# Mutating a minibinder against 2-amino-4-hydroxy-6-hydroxymethyldihydropteridine pyrophosphokinase

The target is 2-amino-4-hydroxy-6-hydroxymethyldihydropteridine pyrophosphokinase from Alphaproteobacteria.

Target sequence: MIFIGIGANLSHPRWGPPRAICAAALRALGPGITVLRRARWYESAPVPVSDQPWYVNGLAEIATGLSPADLLARLLATEAGFGRARSVPNAARTLDLDVIAYGDLVSAPGESPILPHPRMHERLFVLLPLAELAPDWRHPRFGRGVHQLIDAVPPGDQVVRPVADDRAEDWRSGRPG

Starting binder: MTKKEQLKILYEFFKKYAEVKLKEMKKNISDEEELIEDFKKYAYSKFGDYYELYFPDLTKEEIDEFIKNFVKEVLQ

Modelled complex:
Amino acid sequence: MIFIGIGANLSHPRWGPPRAICAAALRALGPGITVLRRARWYESAPVPVSDQPWYVNGLAEIATGLSPADLLARLLATEAGFGRARSVPNAARTLDLDVIAYGDLVSAPGESPILPHPRMHERLFVLLPLAELAPDWRHPRFGRGVHQLIDAVPPGDQVVRPVADDRAEDWRSGRPG
Amino acid sequence: MTKKEQLKILYEFFKKYAEVKLKEMKKNISDEEELIEDFKKYAYSKFGDYYELYFPDLTKEEIDEFIKNFVKEVLQ
């Protein structure tokens, strides 16, 4: 199973609010990548606490023949396509895409991308949607299940909750209900 | 592995993964110092863990100077 993480916390004049940007990103991954399913969208408070807007986060399972390196390069090219915002004074990131896990692969020293994502086991905004999609998932480096990883996150350090009024197929643009 | 060899590997990493973002940011930022600073923030936010794991002999100052020089090269 191959998982990618999605996040946004800034509105874009073309793509709309963060949730719409995340949905558009899943439609924009390009040839050779098929989104199989996504977890619910989550909202998360910035860490460390700051005046930045809350994030919308998601996790998608994909199918691809791309290597981990070529998948990461594709995700970063997709991010760059969402970078232009007339109302944003800095070249801040509008969209984050990450390779979270690529089957049972664990990166060798010096290999890129780092697999699984080096921080995924500490982040509720990854772990909660991952438990939704793959409740039996085990971290291939640590051997711990996704629920064990969730239980290990200190209470109160991260505020993460499902987005209300979630539309499960918003990433399938142009598809009738 | 020498610092020179680590910097060469870091350069190839930036060419593969980071240059595309830099070129996109360049379309919206004309000031060189602002571009250097914003791209540096992006690079640490996106790849900071990679530097600590793969380039343990490079200091933060050396990585910062590398990023500055990378931006200047792309601007030429």
């Amino acid at each position: 199973m191959i998982f990618i993480g999605i996040g946004a916390n800034l509105s874009h004049p073309r793509w709309g609010p963060p949730r719409a940007i995340c949905a558009a990103a899943l439609r924009a991954l390009g040839p050779g990548i098929t989104v199989l399913r996504r977890a619910r969208w989550y909202e998360s408070a910035p860490v460390p606490v700051s005046d930045q807007p809350w994030y919308v986060n998601g996790l998608a399972e994909i199918a691809t023949g791309l290597s981990p390196a070529d998948l990461l390069a594709r995700l970063l090219a997709t991010e760059a396509g969402f970078g232009r915002a007339r109302s944003v004074p800095n070249a801040a990131r509008t969209l984050d895409l990450d390779v979270i896990a690529y089957g049972d692969l664990v990166s060798a020293p010096g290999e890129s991308p780092i697999l699984p994502h080096p921080r995924m086991h500490e982040r509720l905004f990854v772990l909660l949607p991952l438990a939704e999609l793959a409740p039996d998932w085990r971290h291939p480096r640590f051997g711990r299940g996704v629920h064990q990883l969730i239980d290990a996150v200190p209470p109160g350090d991260q505020v993460v909750r499902p987005v209300a009024d979630d539309r499960a197929e918003d990433w399938r643009s142009g598809r009738p209900g | 592995m020498t610092k020179k060899e680590q910097l060469k590997i870091l350069y190839e990493f930036f060419k593969k993964y980071a240059e595309v973002k830099l070129k996109e940011m360049k379309k919206n930022i004309s000031d060189e110092e602002e571009l250097i600073e914003d791209f540096k923030k992006y690079a640490y936010s996106k790849f900071g863990d990679y530097y600590e794991l793969y380039f343990p002999d490079l200091t933060k100052e050396e990585i910062d100077e590398f990023i500055k020089n990378f931006v200047k090269e792309v601007l030429q």

Every structure and effect described here comes from computer prediction rather than measurement.

## Mutant 1: F13L + K46L

When F13L + K46L went into the binder, predicted affinity fell. Leucine replaced an aromatic ring in its first helix and a positive charge in its second. Neither the start nor this mutant docked convincingly, so contacts could not explain the drop.

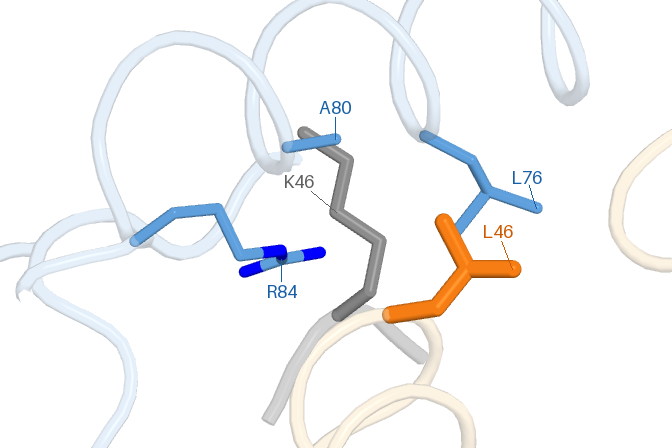
K46L near target L76, A80 and R84, with the old binder overlaid on the new pose, the old side chain gray, the new one orange and target residues blue. Dashes in these pictures mark polar contacts in a single prediction; the text follows the consensus of the predictions, so the two can differ.

## Mutant 2: Y17W + E24Q

The calculation for Y17W + E24Q gave weaker binding. These first-helix mutations enlarged a ring and removed a negative charge. Again there was no reliable binding arrangement to interpret, and the start remained the running best.

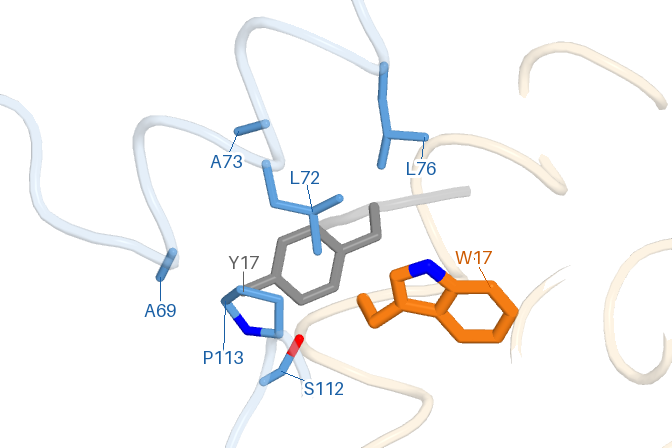
Y17W with target A69, L72, A73, L76, S112 and P113.

## Mutant 3: Y54N

The modelled interaction of the Y54N variant gained strength over the running best. The binder now had a credible placement, with N54, on its second helix, resting against target G110 and hydrogen bonding to its backbone. Glycine leaves the main chain exposed, and a small amide probably fit that loop more easily than a bulky tyrosine. Y54N was carried forward.

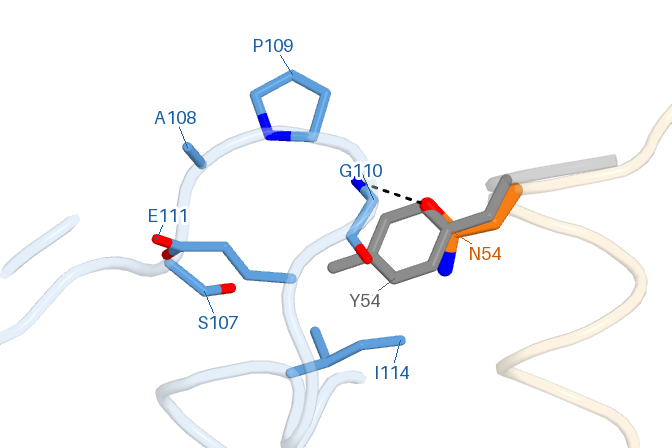
Y54N beside target S107 through E111 and I114.

## Mutant 4: F13M + Y42F

With F13M + Y42F in place, the binder was predicted to fall far short of the running best. Binder F13 had leaned on target S112, and binder Y42 on target R93, but the mutant no longer docked reliably. Losing either the ring at 13 or the hydroxyl at 42 could have been responsible.

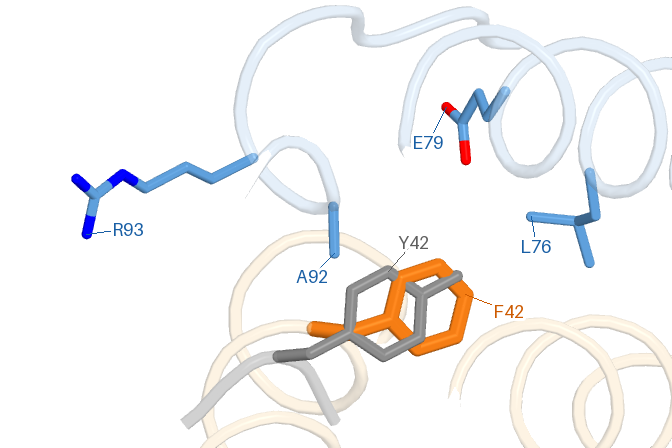
Y42F among target L76, E79, A92 and R93.

## Mutant 5: D38E + S45A

Here D38E + S45A lowered predicted binding. On the binder's second helix, D38 had formed a salt bridge with target R84, and S45 a hydrogen bond with target R93. Neither replacement held a contact: alanine has no hydroxyl, and glutamate's extra length may have misplaced its charge. Binder K46 also lost its close approach to the similarly charged target R93, but any relief was apparently insufficient.

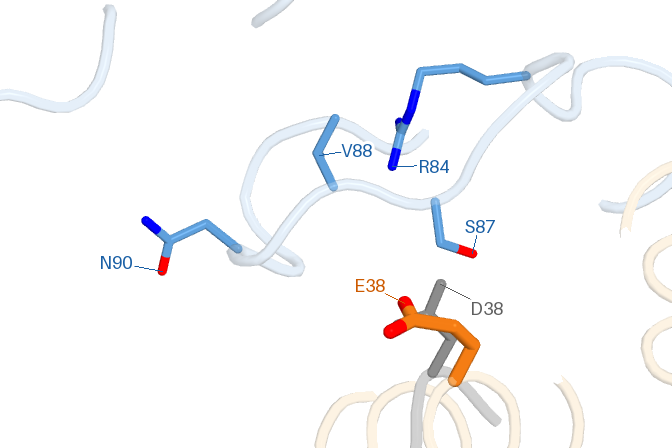
D38E near target R84, S87, V88 and N90.

## Mutant 6: F13L + V20I

For F13L + V20I, computed binding held about level. Binder I20 sat against target A77 as valine had, while L13 only grazed target S112. Binder Y17 lost its contacts with target S112, and binder L53 its packing on target I114, while binder Y50 gained packing on target G110. The ring at 13 thus seemed dispensable, though the pair was not kept.

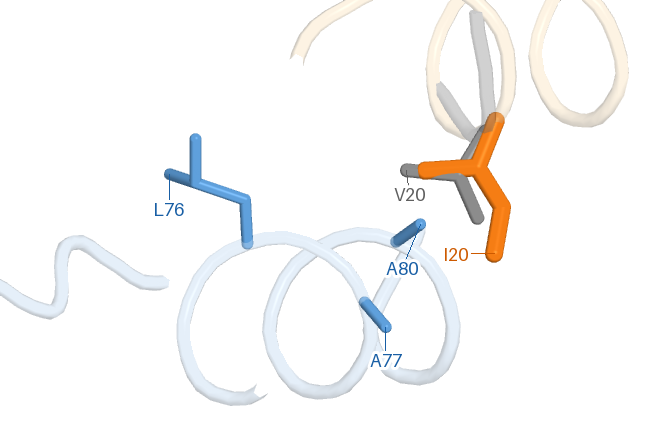
V20I facing target L76, A77 and A80.

## Mutant 7: Y17E + F47W

Putting Y17E + F47W into the binder sent predicted affinity sharply down. Binder Y17 had covered A69, L72, A73 and L76 on a target helix and hydrogen bonded to target S112, with binder F47 also touching L76. The mutant had no trustworthy pose. A charge likely suited that hydrophobic patch poorly, although the larger tryptophan might also have crowded it.

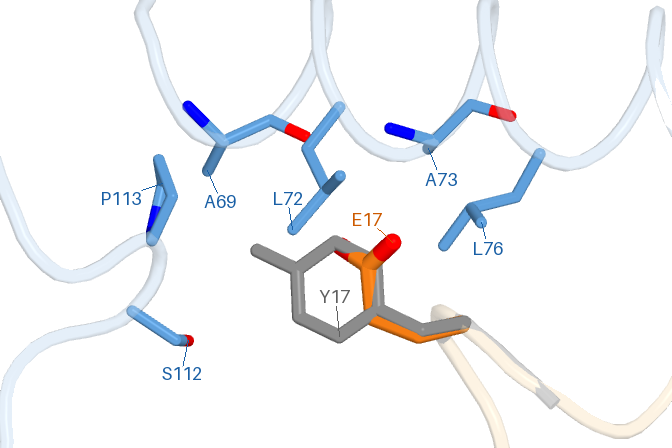
Y17E with target A69, L72, A73, L76, S112 and P113, the variant overlaid on the earlier design's pose.

## Mutant 8: Y17R + E52R

Modelling Y17R + E52R gave much weaker binding. The binder again lacked a dependable placement. R17 traded the ring on the hydrophobic patch for a positive charge, while R52 reversed the charge that had formed a salt bridge with target R119. Either change could plausibly have unseated it.

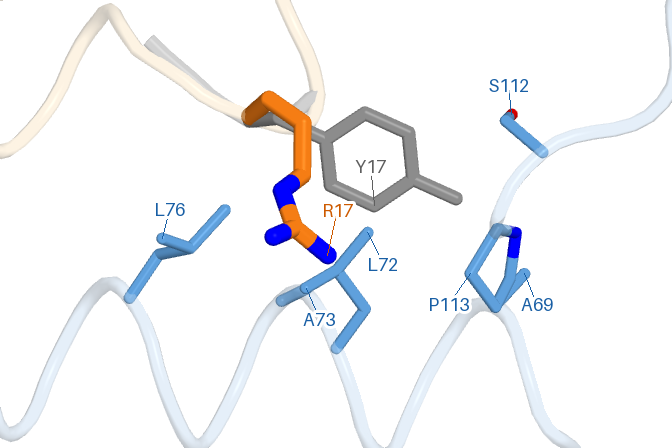
Y17R with target A69, L72, A73, L76, S112 and P113, the variant superimposed on the earlier design's pose.

## Mutant 9: A18G + K21M

The interaction predicted for the A18G + K21M variant was far stronger than that of the running best. Binder K21 had touched target A80, and M21 lay against both E79 and A80. Methionine offers similar reach without a charge to bury, which may suit this helix surface. Binder position 18 made no lasting contact before or after, but an indirect effect could not be excluded. Both mutations were kept.

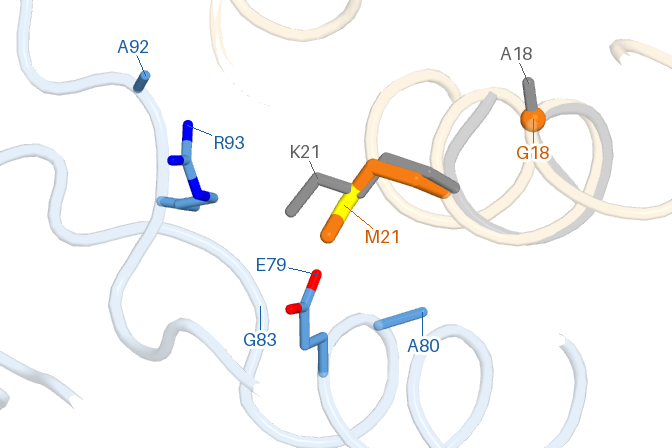
K21M and A18G, with target E79, A80, G83, A92 and R93.

## Mutant 10: I9K + Y50E

With I9K + Y50E, the binder outperformed the running best in the predictions. Binder K9 just brushed target G110, where isoleucine had made no stable contact. Binder Y50 had bonded to the G110 backbone and packed on target S112 and I114. E50 kept the I114 packing and hydrogen bonded to S112.

Nearby, binder N54 gained hydrogen bonds to target S112 and the E111 backbone, and binder E52 regained its salt bridge with target R119. Binder Y17 let go of S112. The richer polar network around this loop may explain the improvement, and the pair was carried forward.

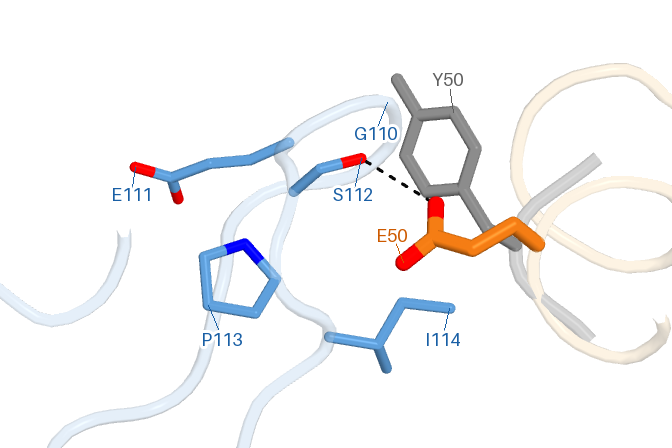
Y50E against target G110, E111, S112, P113 and I114.

## Mutant 11: Y17F + K26I + Y51F

Here Y17F + K26I + Y51F raised computed binding. Binder F17 covered the same target A69, L72, A73 and L76 as tyrosine, whose hydroxyl had already lost its target partner. Binder positions 26 and 51 had no consistent target contact in either form. New hydrogen bonds linked binder N28 to target R86, and binder E50 to the backbone of target I114. No single mutation could be credited, and all three joined the running best.

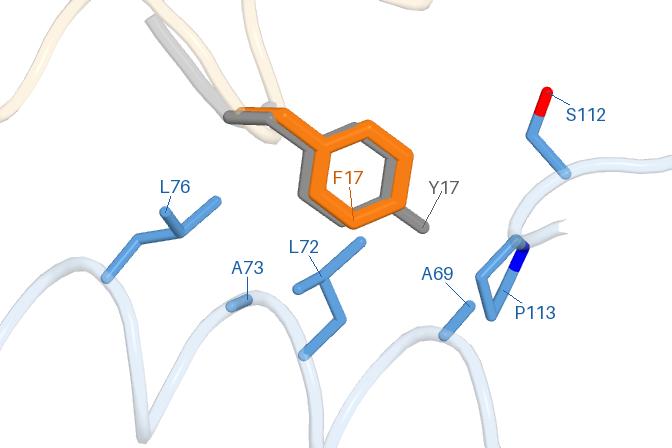
Y17F over target A69, L72, A73, L76, S112 and P113.

## Mutant 12: F13T + D49Y + N54Y

For F13T + D49Y + N54Y, predicted binding worsened greatly. Binder T13 lost the packing on target S112. Binder Y49 still lay on target P118 and R119, but a hydrogen bond replaced aspartate's salt bridge to R119. Binder Y54 spread across the target loop and kept the E111 backbone bond, while losing those to G110 and S112.

Other contacts shifted too: binder Y42 gained a bond to target E79, but binder F47 left target L76, and binder N28 and E50 lost their newest bonds. The result fit the preference for asparagine seen in mutant 3, without isolating it.

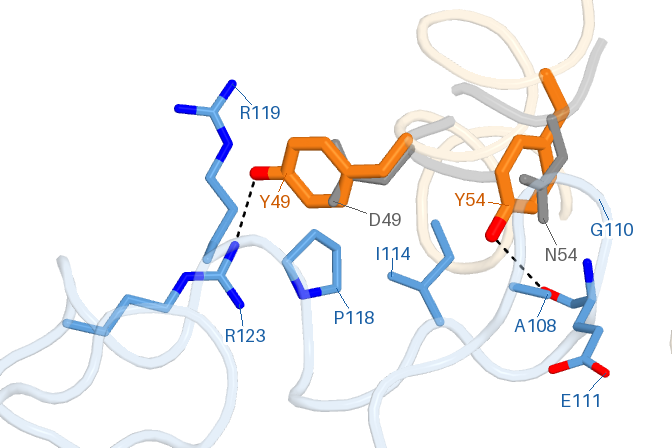
N54Y and D49Y, with target A108, G110, E111, I114, P118, R119 and R123.

## Mutant 13: F17D + V20T

Introducing F17D + V20T into the binder reduced its expected affinity. Of the hydrophobic patch under F17, binder D17 reached only target L76. Binder T20 kept target A77 but lost L76. Binder E50 also lost its bond to the target I114 backbone, and binder N54 its bond to target S112. Polar side chains probably covered the nonpolar helix face poorly, echoing mutants 7 and 8.

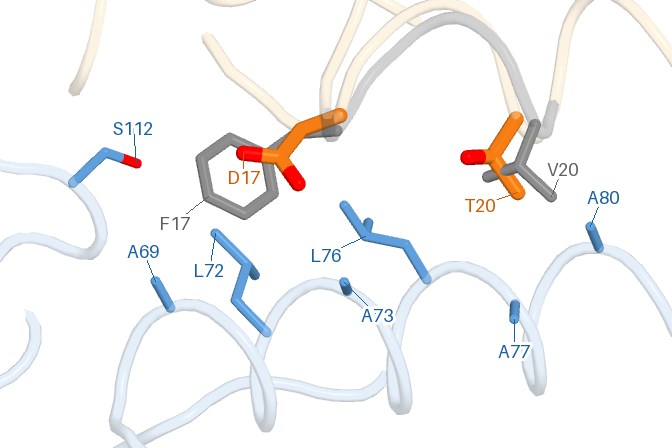
F17D and V20T, with target A69, L72, A73, L76, A77, A80 and S112.

## Mutant 14: V20A + E24D

Computed binding for V20A + E24D was roughly unaltered. Binder A20 gave up target L76 but still touched A77, and binder D24 rested on target A80 as glutamate had. Both first-helix positions seemed to tolerate shortening, and the running best stayed as it was.

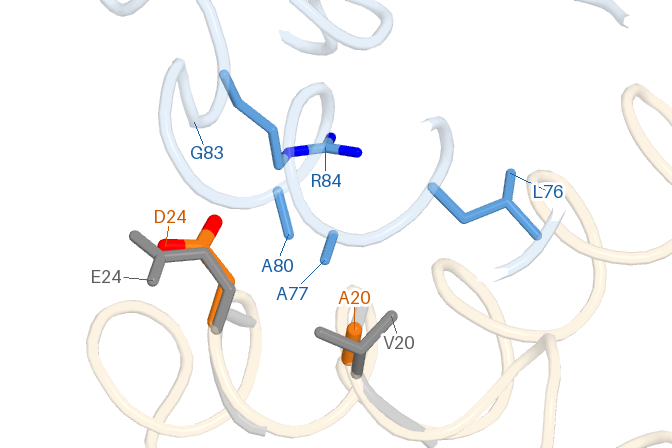
V20A and E24D, with target L76, A77, A80, G83 and R84.

## Mutant 15: K46S

The K46S variant kept about the predicted strength of the running best. Binder K46 had packed on target L76 and R93, formed salt bridges with E79, D96 and D98, and bonded to the L97 backbone. Serine made just a hydrogen bond to R93, and binder N28 lost its bond to target R86. Perhaps the cost of stripping water from lysine and holding it near positive R93 had offset its many contacts. The mutation was not kept.

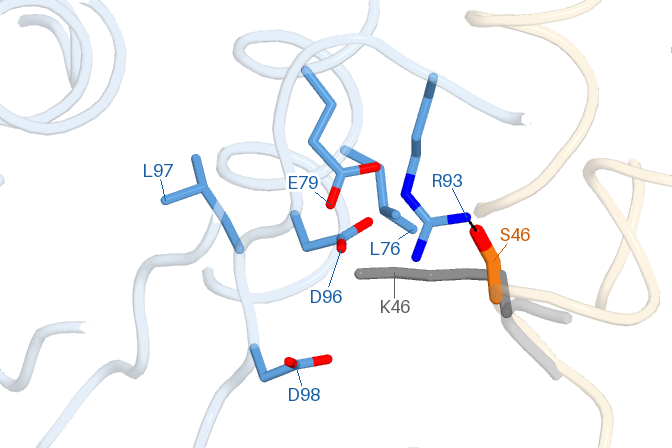
K46S among target L76, E79, R93, D96, L97 and D98.

## What the predictions favor

The overall best was mutant 11, predicted to bind far better than the start. It carried I9K + Y17F + A18G + K21M + K26I + Y50E + Y51F + Y54N.

Final binder: MTKKEQLKKLYEFFKKFGEVMLKEMIKNISDEEELIEDFKKYAYSKFGDEFELNFPDLTKEEIDEFIKNFVKEVLQ

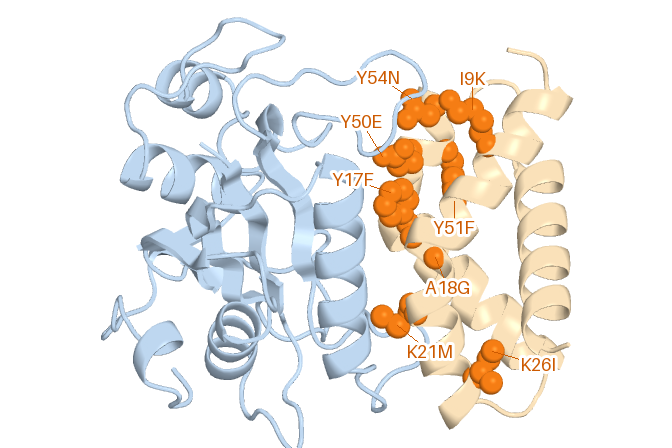
The final complex, with the target pale blue, the binder pale orange and side chains that differ from the start as orange spheres.

Against the target helix from A69 to A80, the predictions favored nonpolar binder side chains: phenylalanine or tyrosine at 17 and methionine at 21, supported by V20 and F47. Against the target loop from G110 to I114, they favored hydrogen bonding through binder N54 and E50. Acidic binder residues at 49 and 52 complemented target R119. Of these, only asparagine at 54 was tested alone.

Binder positions 20, 24 and 46 were more forgiving, as was leucine at 13. The predictions argued against a charge at 17 and a tyrosine at 54 and, more tentatively, against giving up the acids facing target R119.